# Designing a minibinder against an archaeal MJ1316 domain

The target is an archaeal MJ1316 RNA cyclic group end recognition domain-containing protein.

Target sequence: MARSAREVLNALRWRNGFGLARAEIWVSDRTRPGAMRVVPGAEVTELGRRYFSTAHARIPYYKILRILYAAEVLFERKTPGR

Starting binder: EAKFSKEELIELIEENPEEIIDLYEDYVENGGNADFLEGLDLDPEEREEMEAVLKLLAEEENQ

Predicted starting complex, target first:
């Protein structure tokens, strides 16, 4: 059973019938209006131990706010003000 | 004026306990050094905030 953001991303990558490339990863980003940005799962090049990578960034898992797949929320981190 | 209150740092830890403990292990393995954060996608304020979190955890562990 997936419990963490890392576990959800790995399940989407390796489980038959799923595809990480179809996911949307919401990441905290204080430089943006709304304090977040969306990283398409298709941009993920590596799922590391403490971070995931794109071509331009190593993003620590603690910054993941939500993971959406097929319009469903598979992961959501509780934050103040939600 | 303090940039991050202790309450704000604790709240971040409580929202992300497993992920932050993993980063704290790196901090300890690097001898109490936060330079490994330079490779992560953190703006300067986020870098300072996480370093403060790691220092808080180190202080709590020592006492």
């Amino acid at each position: 059973m997936a419990r963490s953001a890392r576990e959800v991303l790995n399940a989407l990558r390796w489980r038959n019938g799923f595809g990480l490339a179809r996911a949307e990863i919401w990441v905290s980003d204080r430089t943006r209006p709304g304090a977040m940005r969306v990283v398409p799962g298709a941009e993920v090049t590596e799922l590391g131990r403490r971070y995931f990578s794109t071509a331009h960034a190593r993003i620590p898992y603690y910054k993941i706010l939500r993971i959406l797949y097929a319009a469903e929320v598979l992961f959501e981190r509780k934050t103040p003000g939600r | 004026e303090a940039k991050f209150s202790k309450e704000e740092l604790i709240e971040l830890i409580e929202e992300n306990p497993e992920e932050i403990i993993d980063l704290y292990e790196d901090y300890v393995e690097n001898g109490g050094n936060a330079d490994f954060l330079e490779g992560l996608d953190l703006d300067p304020e986020e870098r300072e905030e996480m370093e403060a979190v790691l220092k808080l955890l180190a202080e709590e562990e020592n006492q």

All structures and binding outcomes here are computed predictions, not laboratory measurements.

## 1. K3H + D26L + E46D

What happens with histidine in a binder loop, leucine on helix 2 and a shorter acid on helix 4?

Result: Predicted affinity increases, and this mutant becomes the incumbent, the design that subsequent replacements build on. D46 forms salt bridges with target R30 and K63, where E46 bridges only K63. L26 lies against target R50 without the former salt bridge, and position 3 has no lasting contact. No single replacement can take the credit.

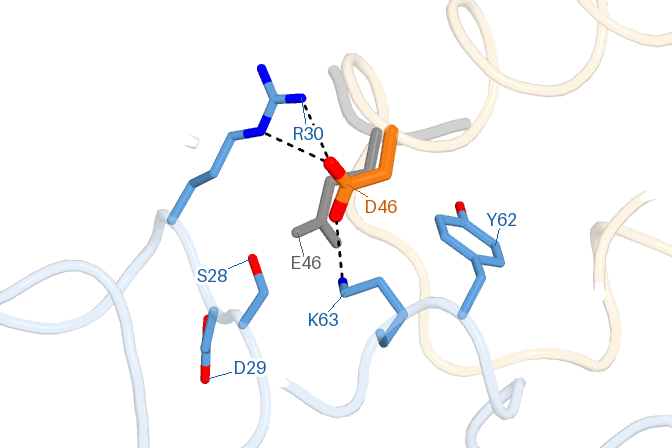
E46D near target R30, Y62 and K63, with the old side chain gray, the new one orange and target residues blue. Dashes in these pictures mark polar contacts in a single prediction; the discussion ignores those that don't recur across predictions.

## 2. L26M + E29S + E45N

How does the binder fare with methionine at 26 and neutral residues replacing acids on helices 2 and 4?

Result: Predicted affinity decreases. M26 still meets target R50, while S29 loses a marginal contact with it. N45 gives up the salt bridge and most of the packing with target R30, a plausible cause, though not an isolated one.

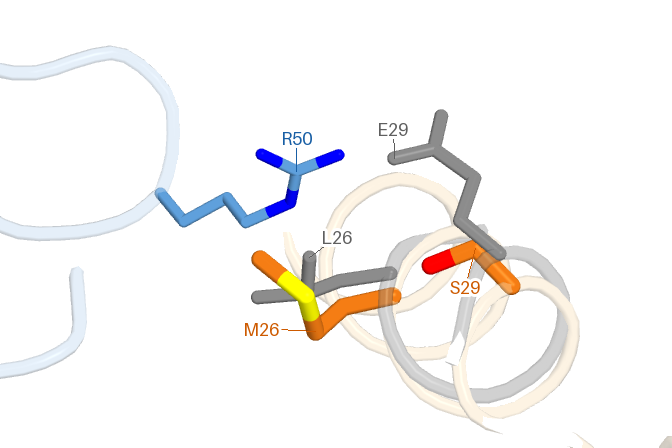
L26M and E29S beside target R50.

## 3. N16D + L40D + D43K

What if the binder's loops take two new acids and a lysine?

Result: Predicted affinity decreases sharply, and no reliable complex emerges. In the incumbent, L40 nestles against target Y51, R58 and P60, N16 meets target Y62 and R77, and D43 grazes target R30 and T31. Putting a charge in the leucine's hydrophobic site may be especially costly.

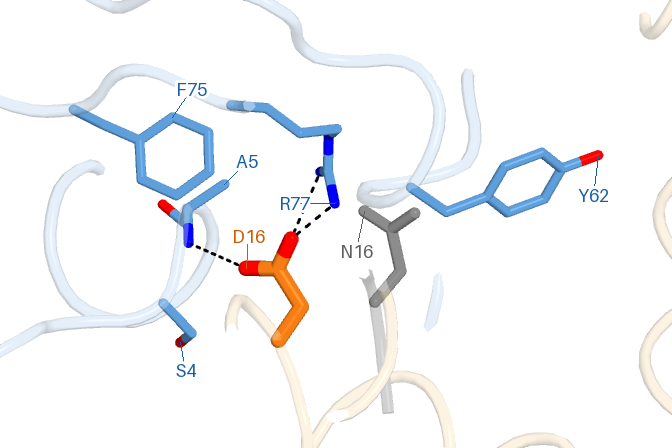
N16D with target Y62, F75 and R77.

## 4. E19D

Does shortening this helix 2 acid matter?

Result: Predicted affinity holds steady, and the incumbent stays. Either acid rests against target Y61 and Y62, suggesting some freedom in length here.

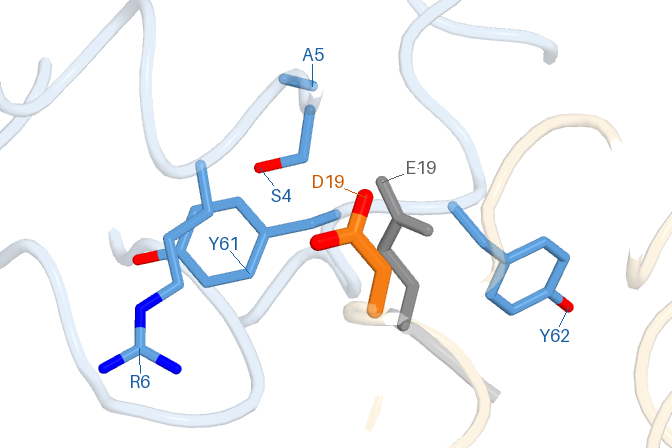
E19D near target R6, Y61 and Y62.

## 5. L26D + D46E

What follows from restoring the starting residues on helices 2 and 4?

Result: The mutant's predicted affinity decreases. D26 regains its salt bridge with target R50, while E46 bridges target K63 but merely packs against target R30. Since H3 remains, the incumbent's advantage here comes from L26, D46 or both.

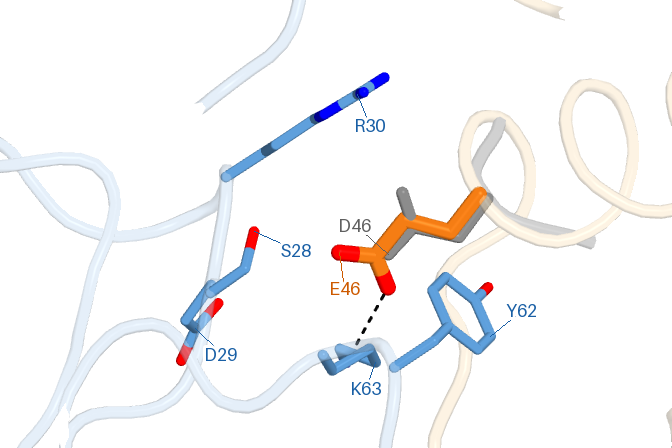
D46E with target R30, Y62 and K63.

## 6. L12I + L26Y + D46W

How do aromatic rings at those same positions work alongside isoleucine on helix 1?

Result: There is a large decrease in predicted affinity, with no trustworthy binding pose. Tryptophan cannot reproduce D46's salt bridges to target R30 and K63, and may crowd them. The other replacements, near target Y62 and R50, could also contribute.

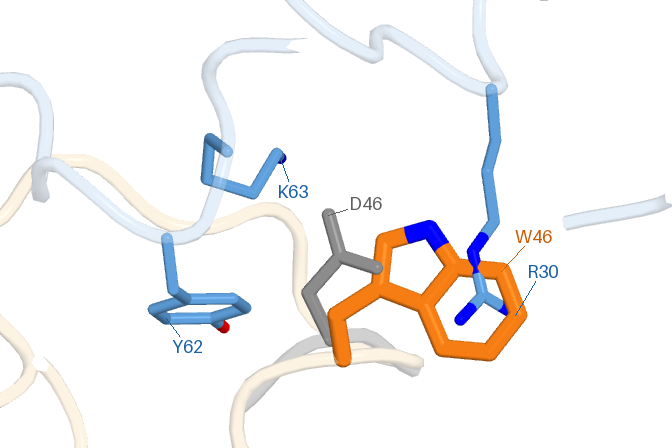
D46W laid onto the incumbent's pose, with target R30, Y62 and K63.

## 7. E15M

What does exchanging a helix 1 glutamate for methionine do?

Result: Predicted affinity barely moves, so E15 stays. Its hydrogen bond and packing with target T79 give way to methionine contacts with target K78 and P80, apparently an even trade.

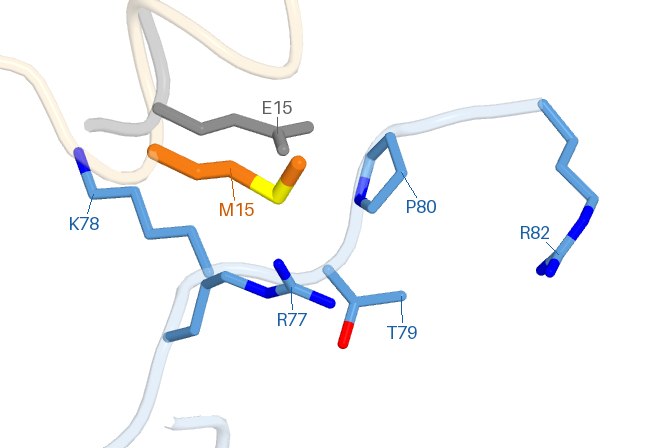
E15M beside target K78, T79 and P80.

## 8. N16M

And what about methionine in the adjoining loop?

Result: The incumbent remains, as predicted affinity is about the same. M16 keeps asparagine's contacts with target Y62 and R77 and adds target F75, while binder E15 gains a salt bridge to target R77. The added contacts bring no evident benefit.

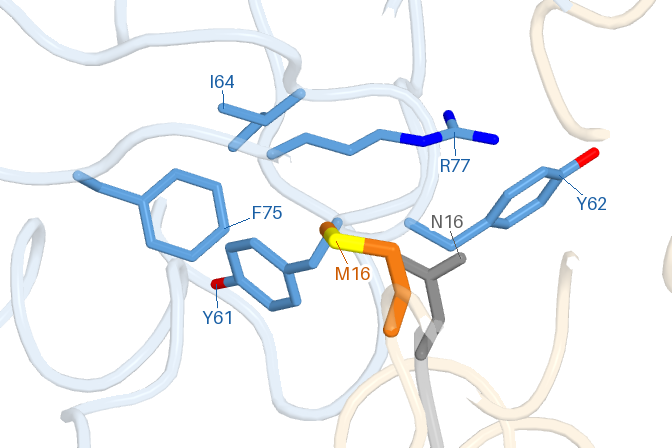
N16M among target Y62, F75 and R77.

## 9. L12F

How does an aromatic ring compare with leucine on helix 1?

Result: Predicted affinity increases, and F12 is carried forward. Leucine only brushes target Y62, whereas phenylalanine sits against both Y62 and R82 of the target. Binder E49 also gains contact with that arginine. The broad ring probably fills space that leucine leaves open.

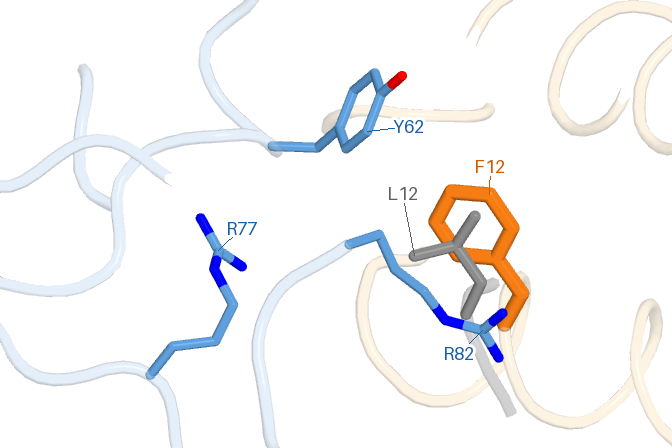
L12F with target Y62, R77 and R82.

## 10. D43S + E60L

What comes of removing two acids, one in a loop and one late in helix 4?

Result: With an increase in predicted affinity, this mutant becomes the incumbent. S43, like the aspartate, only skims target R30 and T31, and position 60 makes no sustained contact. Binder E49 even loses its packing against target R82, so the contacts do not explain the gain.

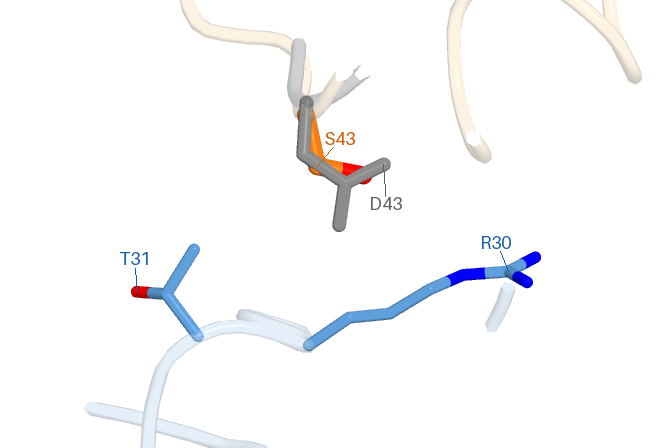
D43S near target R30 and T31.

## 11. E19D + L40F + D41E

What if the shorter helix 2 acid accompanies two enlarged loop residues?

Result: Predicted affinity decreases. F40 retains leucine's target partners, and E41 keeps the salt bridge to target R37 and backbone hydrogen bond to target R58. D19 lacks the salt bridge that E19 now makes with target R77. E19D alone is neutral in mutant 4, so a poorer loop fit is plausible, although the incumbent has since changed.

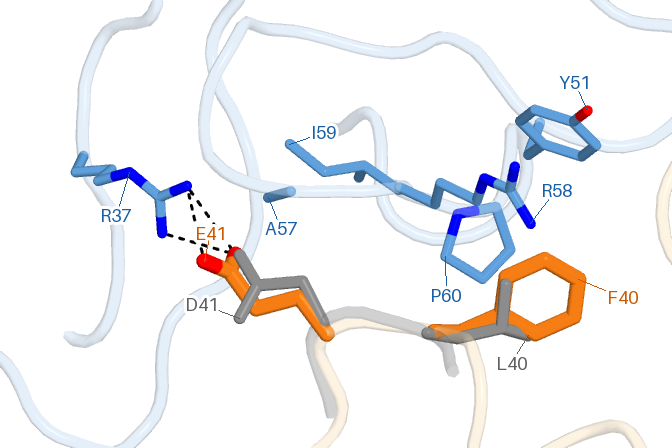
D41E and L40F with target R37, Y51, R58 and P60.

## 12. E29K

Does reversing a charge on helix 2 make a difference?

Result: Predicted affinity is essentially unchanged, and E29 is retained. The glutamate hardly reaches target R50, while lysine brings a positive charge near target R49 and R50. Perhaps this peripheral position is exposed enough to soften the repulsion.

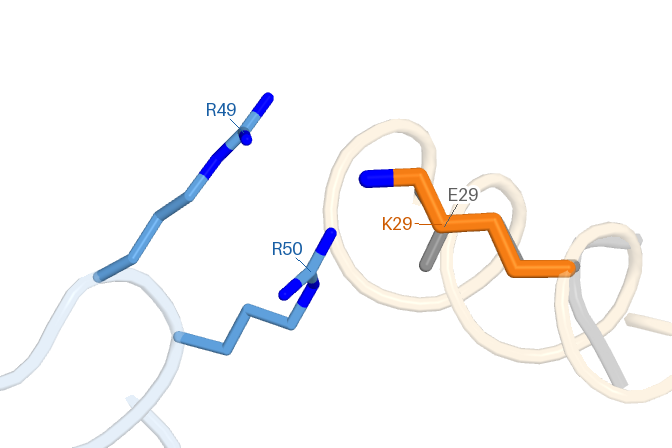
E29K beside target R49 and R50.

## 13. P17R + A58H

What is the effect of arginine on helix 2 with histidine on helix 4?

Result: No real shift in predicted affinity appears, and neither replacement is kept. Both positions lack persistent target contacts before and after.

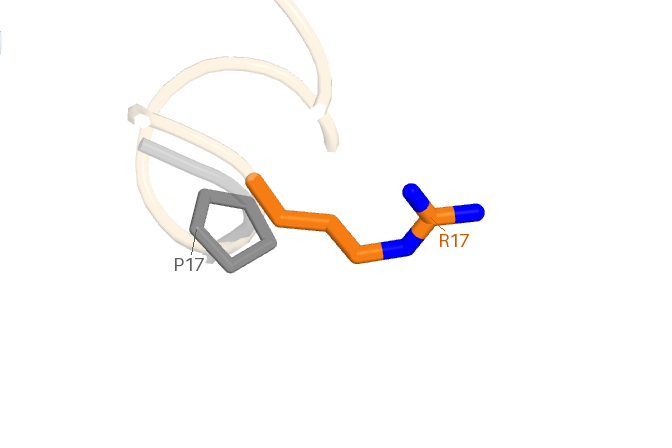
P17R, with no target residue close enough to draw.

## 14. D46T

How does threonine compare with aspartate on helix 4?

Result: Predicted affinity decreases steeply, and the binder cannot be placed reliably. Threonine is neutral and branched, so it cannot form D46's salt bridges with target R30 and K63. This lone replacement suggests that the site depends on a negative charge.

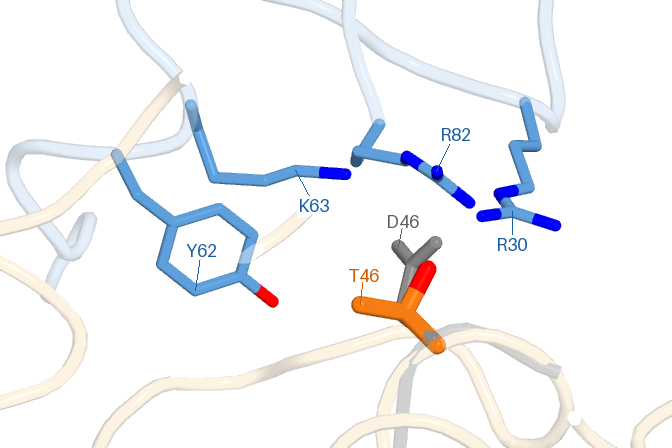
D46T laid onto the incumbent's pose, with target R30, Y62, K63 and R82.

## 15. D22Y + G39D

What happens when helix 2 gains a tyrosine and helix 3 an aspartate?

Result: A large decrease in predicted affinity follows, leaving the pose uncertain. In the incumbent, D22 has a backbone hydrogen bond with target R50, and G39 lightly touches target R58. Tyrosine may be too bulky, or losing glycine may strain the turn into the next loop; this pair cannot separate the two.

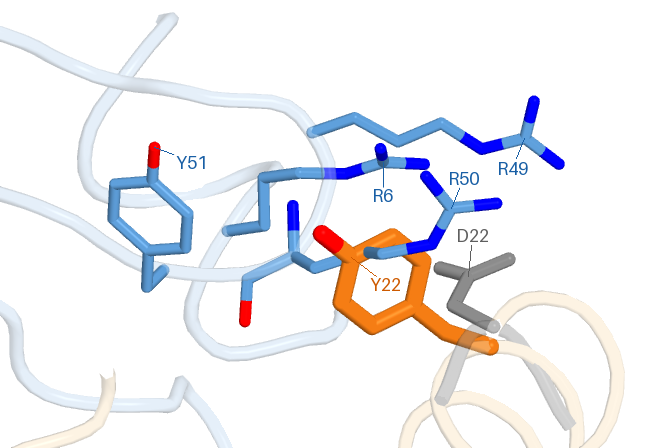
D22Y laid onto the incumbent's pose, with target R6, R49, R50 and Y51.

## 16. D46E

What if this helix 4 acid keeps its charge but grows by one carbon?

Result: Predicted affinity decreases, so D46 stays. E46 bridges both target R30 and K63 and packs against that arginine, while binder E45 loses its own packing there. Charge alone seems insufficient, and the shorter acid probably fits better.

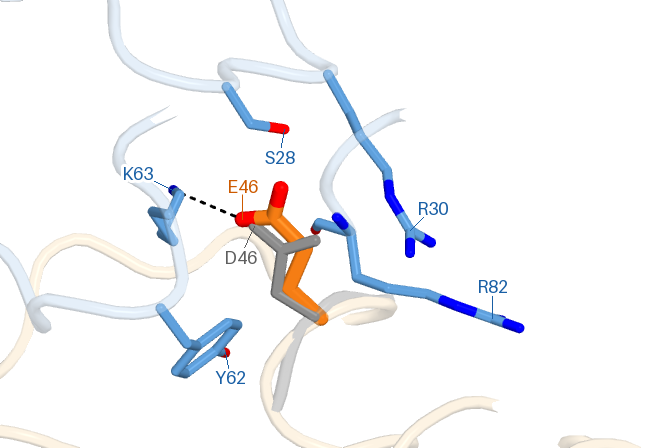
D46E near target R30, Y62, K63 and R82.

## What this target wants

The best design is mutant 10, carrying K3H + L12F + D26L + D43S + E46D + E60L. Its modelled interface is confident, and its predicted affinity is far above the starting binder's.

Final sequence: EAHFSKEELIEFIEENPEEIIDLYELYVENGGNADFLEGLDLSPEDREEMEAVLKLLAELENQ

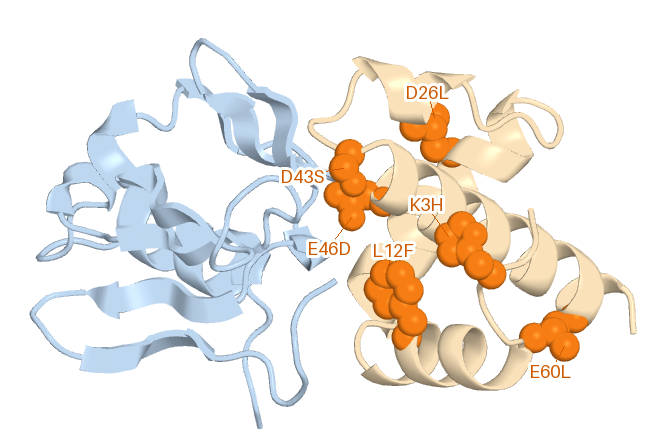
The final complex, with the target pale blue, the binder pale orange and side chains that differ from the start as orange spheres.

The predictions favor well-placed acids facing the target's basic residues. The clearest case is aspartate at binder position 46, pairing with target R30 and K63. Binder E45 and E49 also engage target R30, while binder D41 pairs with target R37 and binder D22 hydrogen bonds with target R50.

They also favor hydrophobic packing, notably phenylalanine at binder position 12, which joins binder L23 and M50 around target Y62. Binder L40 against target Y51 and P60, and binder L26 against target R50, look worth keeping, though their evidence comes from combined replacements.

Binder positions 15, 16, 17, 19, 29 and 58 each tolerate a replacement without benefit. The predictions argue against neutralizing or lengthening D46 and, less certainly, against charge or extra bulk at 40, a longer acid at 41, losing the acid at 45, or enlarging 22 and 39.